User: The target is small nuclear ribonucleoprotein E from Nicotiana.

Target sequence: MASTKVQRIMTQPINLIFRFLQSKARIQIWLFEQKDLRIEGRIIGFDEYMNLVLDDAEEVNVKKKSRKQLGRILLKGDNITLMMNTGK

Starting binder: NEELEEEEEEYEQAEAYQRAQISELRAYIREKKREKAEAEEEDEELEKQIAFLERFLKWLKKLRRRLRAPLREIRAELAQ

In silico complex, binder last:
């Protein structure tokens, strides 16, 4: 039982977009060639060109430690450097 | 400078995180290919899934490359 749960967690694709869609987890996105700003939101759509539709999106300024509500946005995959689960 | 050292740490952790994501995705793709090879009949949906996962893997590798330049710049500043 515990061994099965650990194996599922390790093989569950934290790094797979399908899990983000299924869990509706809030993710943090680092931007290409922009170190001061990050985007947080839930992925509700994803296409074959790796463009993401994010809902309840926030722009996070890591230097000023401030947040701005963006609502629903389209984020081009060419602008992404990293996607990670925030644990929320 | 402490701010640069903290930034270096964060980028190093991000790079390590992406390496782990890529490694897990490769393992997942291998498992899906094994399922395909062991199937008695062709499974068109499994084939489509594998093709998508391989495109996703290629994209994740591109994302990891995007972390390299910022990390190099931070390390160069710390070496001064």

Every structure and binding effect here is a computed prediction rather than a measurement. What does L67Y, in the binder's second helix, do?

Advisor: It is predicted to weaken binding greatly. L67 rests against the target's W30 and T81, and with tyrosine there the binder has no reliable placement. A larger, rigid ring may not fit the space that leucine fills. The starting design remains the baseline.

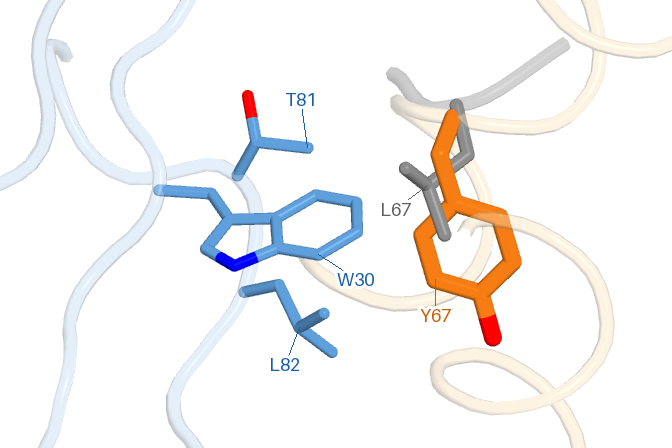
L67Y beside target W30, T81 and L82, with the old side chain gray, the new one orange and target residues blue. Only one of the repeated predictions is pictured each time, with dashes for its possible hydrogen bonds; the text follows the consensus of the predictions, so the two can differ.

User: What about E10Q, in the first helix?

Advisor: That substitution is expected to hurt. E10 lies against target W30 and forms a salt bridge with target R38. Glutamine has a similar shape but no charge, and the modelled complex becomes uncertain, which suggests that the charge pairing matters. E10 stays.

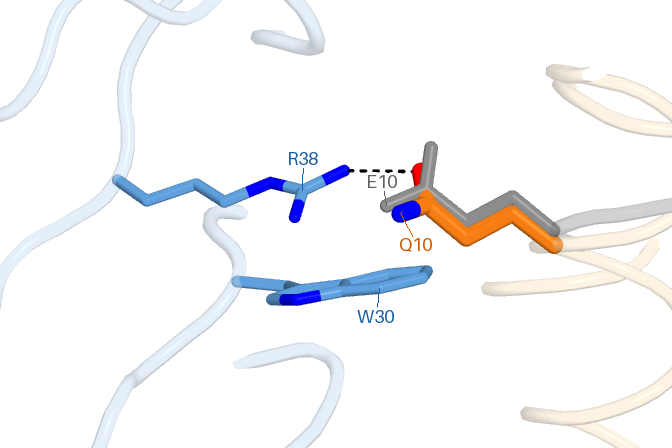
E10Q with target W30 and R38.

User: How does F52Y, in the second helix, fare?

Advisor: Predicted binding is essentially unchanged. F52 sits against the target's hydrophobic F18, F46 and M50. Tyrosine, with its added hydroxyl, holds no consistent contact, but the binder's W59 picks up target I17, which may offset the loss. The baseline keeps F52.

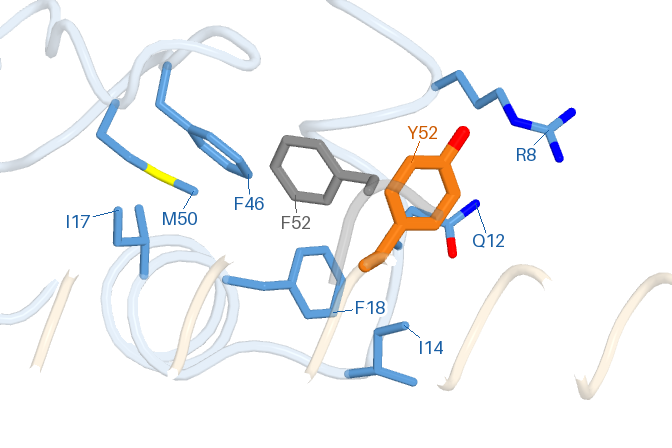
F52Y among target residues including I17, F18, F46 and M50.

User: And F56R, one turn along that helix?

Advisor: F56R is predicted to weaken binding sharply. The phenylalanine nestles against target L16, I17 and M50, whereas the arginine variant finds no convincing position on the target. Burying a charge among those nonpolar side chains is probably costly, and F56 is retained.

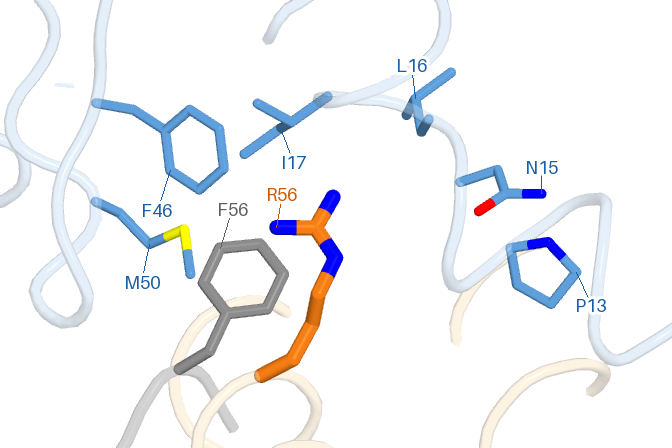
F56R with nearby target residues, including L16, I17 and M50.

User: The next step is Y28E, in the first helix. What happens?

Advisor: This is predicted to strengthen binding. Y28 only grazes target T11 and L16, while E28 settles against target I14. Along the same helix, the binder's Q21 gains contact with target L16, and its E24 forms a salt bridge with target R19. Removing the bulky ring may let this helix sit more snugly. Y28E joins the baseline.

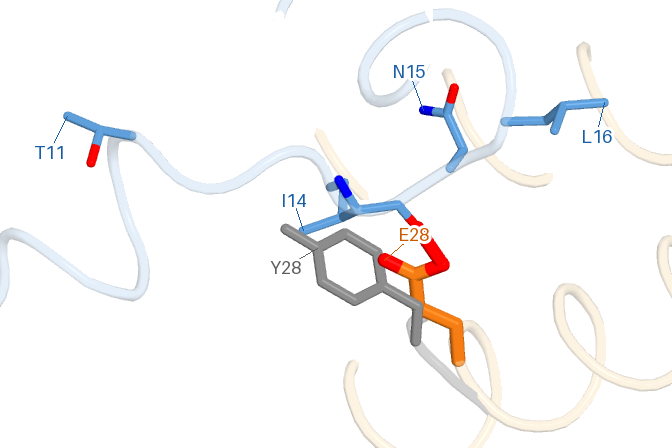
Y28E with target T11, I14, N15 and L16.

User: What if K32F in the first helix is combined with R66F in the second?

Advisor: Together they are expected to hurt badly. K32 only brushes target I9, but R66 lies against target F32, D78 and T81 and hydrogen-bonds to the backbone of target G77, D78 and I80. The variant has no dependable bound arrangement. Phenylalanine's inability to make those hydrogen bonds is a plausible cause, though this step cannot separate the substitutions. Neither is kept.

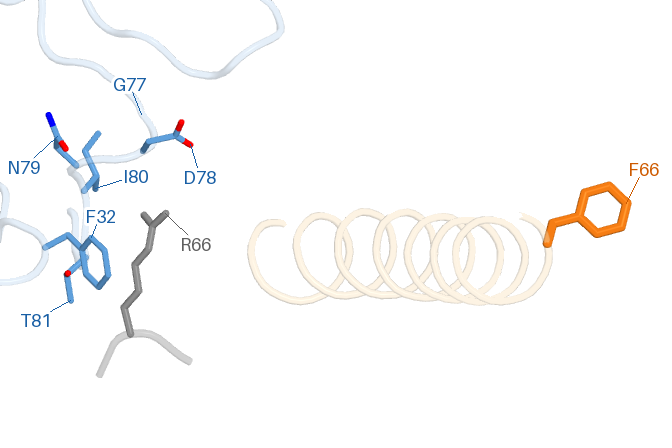
R66F overlaid on the baseline pose, near target F32, G77, D78, I80 and T81.

User: How about Q18I in the first helix with L63F in the second?

Advisor: The pair is predicted to weaken binding severely. Q18 hydrogen-bonds to the backbone of target T81 and touches target L82, while L63 meets target I80 and T81. With both replaced, the binder's placement is uncertain. Isoleucine cannot supply that hydrogen bond, and phenylalanine may crowd the same strand, so either or both could be responsible. The baseline stands.

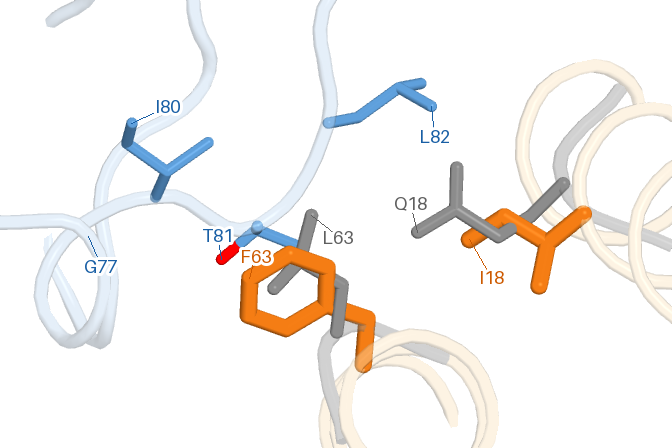
Q18I and L63F with target G77, I80, T81 and L82.

User: What does A39L do, in the binder's loop?

Advisor: It is expected to hurt a great deal. A39 has no lasting contact with the target, yet the leucine variant cannot be placed with confidence. The contacts do not explain this result, and alanine stays.

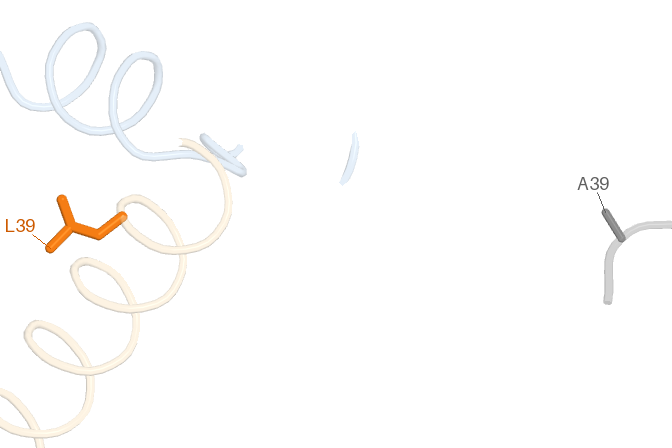
A39L overlaid on the baseline pose, with no target residue close enough to be drawn.

User: And A14I with E28F, both in the first helix?

Advisor: This step is predicted to weaken binding greatly. A14 sits against target W30 and E28 against target I14, and no clear binding arrangement survives their replacement. Branched isoleucine may be too large beside the tryptophan, and phenylalanine returns a ring to position 28, but their separate effects are unknown. Both are dropped.

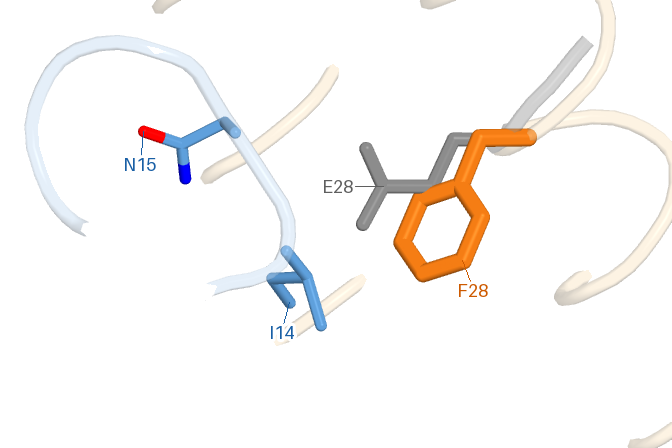
E28F overlaid on the baseline pose, with target I14 and N15.

User: What comes of W59F, in the second helix?

Advisor: W59F is expected to help. The tryptophan contacts target M50, I80 and M83, while phenylalanine contacts target M50, G77 and I80. Its neighbours also gain: the binder's F52 reaches target I17, and its F56 reaches target M83. The smaller ring seems to let these aromatic side chains fit the hydrophobic surface better as a group. The baseline now carries Y28E and W59F.

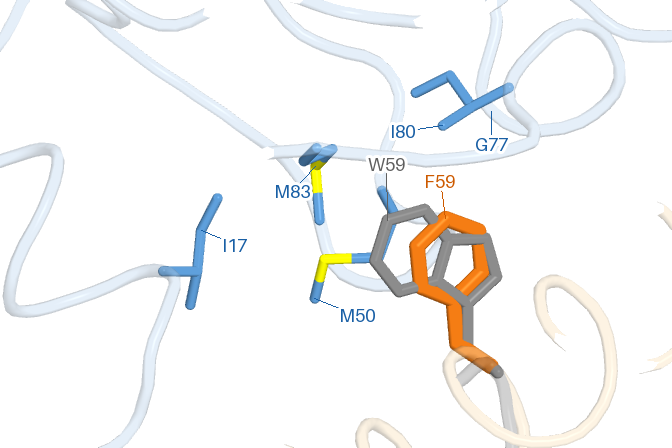
W59F with target I17, M50, G77, I80 and M83.

User: How does L53N, in the same helix, turn out?

Advisor: Binding is predicted to weaken sharply. L53 leans on target N15, and the asparagine variant has no trustworthy placement. Asparagine is more polar and less suited to a helix, so it may disturb the binder's own structure as well as that contact. L53 remains.

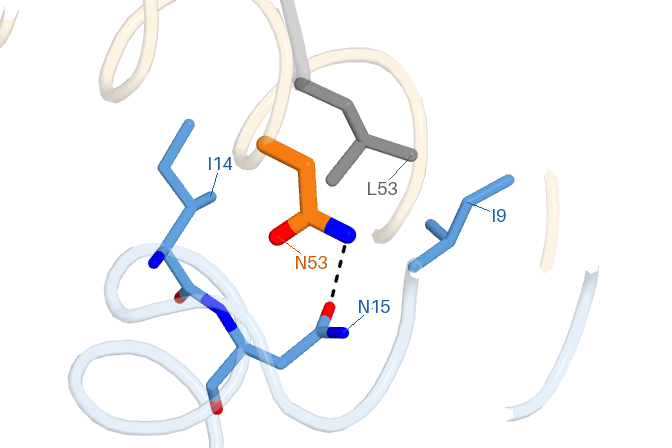
L53N with target I9, I14 and N15.

User: What about L63A, further along the second helix?

Advisor: That is expected to hurt. Leucine spans target I80 and T81, while alanine reaches only T81. The binder's F59 gains target M83, but apparently this does not make up for the lost hydrophobic contact. The baseline is unchanged.

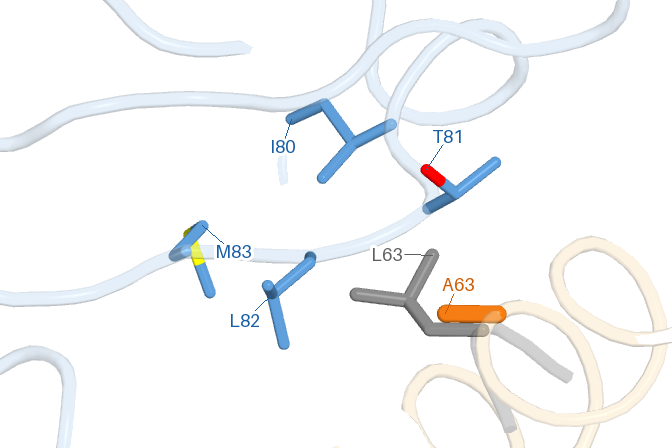
L63A with target I80, T81, L82 and M83.

User: And P70Q, also in the second helix?

Advisor: It leaves predicted binding about where it is. P70 just skims target K35, and Q70 finds no stable partner, though the binder's E7 gains packing against K35. Glutamine generally suits a helix better than proline, but that brings no evident benefit in this step, so the baseline stays as it is.

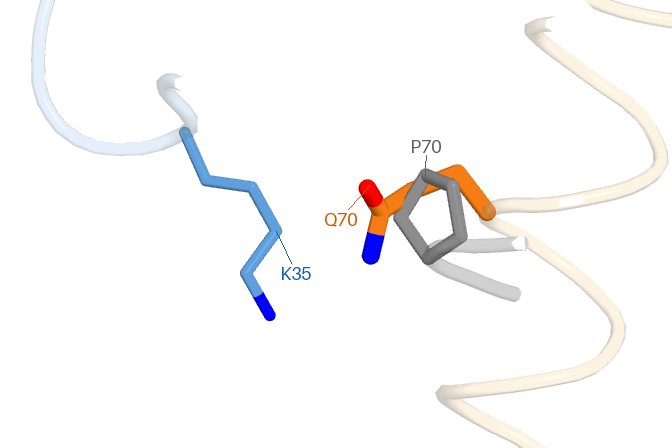
P70Q beside target K35.

User: Returning to position 52, what does F52G do?

Advisor: It is predicted to weaken binding by a wide margin. In this baseline F52 lies against target I17, F46 and M50, and glycine maintains no contact. Tyrosine also loses its steady contacts here, yet without a penalty on the starting design, so contact loss alone is an incomplete explanation. Glycine may additionally loosen the helix or leave a cavity that either ring would fill. F52 is kept.

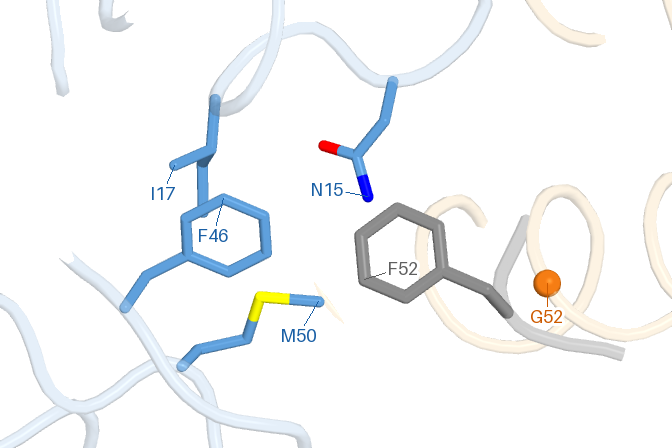
F52G with target N15, I17, F46 and M50.

User: What happens with L63A and P70Q together?

Advisor: The combination is predicted to strengthen binding, although on the same baseline L63A alone is unfavorable and P70Q alone is neutral. As before, A63 keeps target T81 and gives up I80, and the binder's F59 gains target M83. The binder's F56 also loses target N15. But where P70 only skims target K35, Q70 now rests on target F32 and hydrogen-bonds to the backbone of target L31 and F32. A smaller residue at 63 may let the helix shift enough for glutamine to reach. Both substitutions enter the baseline.

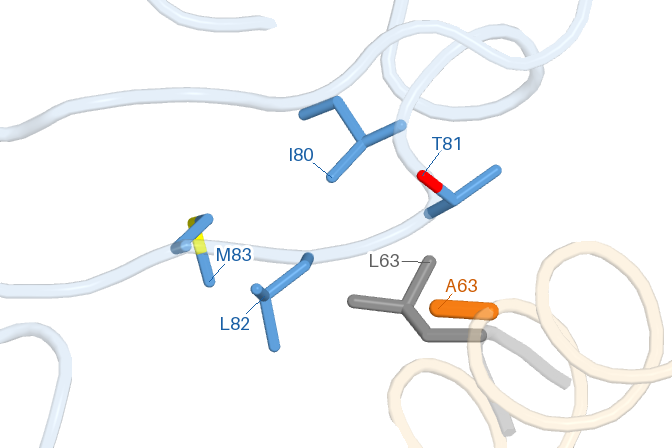
L63A in the paired variant, with target I80, T81, L82 and M83.

User: How do A14G and E31R, in the first helix, fare?

Advisor: They are expected to hurt severely. A14 touches target W30 and E31 forms a salt bridge with target R8, while the variant lacks a well-defined position on the target. Glycine removes the contacting methyl group, and arginine puts a positive charge near another. Either could account for the result, and neither is carried forward.

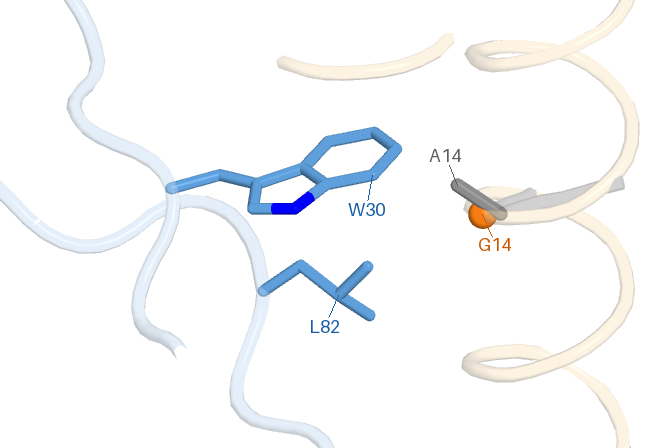
A14G with target W30 and L82.

User: Which design is best overall, and what does this target want from a binder?

Advisor: The best carries Y28E, W59F, L63A and P70Q. It is predicted to bind far more strongly than the start, with a confidently modelled interface.

Final sequence: NEELEEEEEEYEQAEAYQRAQISELRAEIREKKREKAEAEEEDEELEKQIAFLERFLKFLKKARRRLRAQLREIRAELAQ

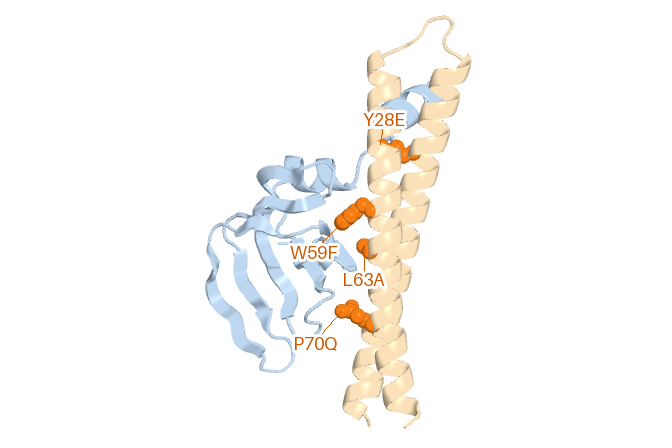
The whole final complex, with the target pale blue, the binder pale orange and side chains that differ from the start as orange spheres.

The predictions favor a row of phenylalanines on the binder's second helix, F52, F56 and F59, covering the hydrophobic target surface around I17, F46, M50, I80 and M83. Tyrosine appears tolerated at 52, and phenylalanine is preferred to tryptophan at 59. Further along, they favor long hydrogen-bonding side chains, R66 and Q70, against the target's backbone, with leucine at 67. Alanine at 63 and glutamine at 70 are expected to help only as a pair.

On the first helix, the favored design sets acidic E7, E10 and E31 opposite target K35, R38 and R8, though only E10 is tested alone. It keeps a small A14 against target W30, Y17 on target L82 and M84, and Q18 bonded to the backbone of target T81. Glutamate is preferred to tyrosine at 28, beside target I14.

The predictions argue against removing the binder's charge at 10, or placing glycine at 52, asparagine at 53, arginine at 56, tyrosine at 67 or leucine at loop position 39. Overall, they favor closely fitting nonpolar side chains at the centre, bordered by complementary charges and hydrogen bonds to the target's backbone.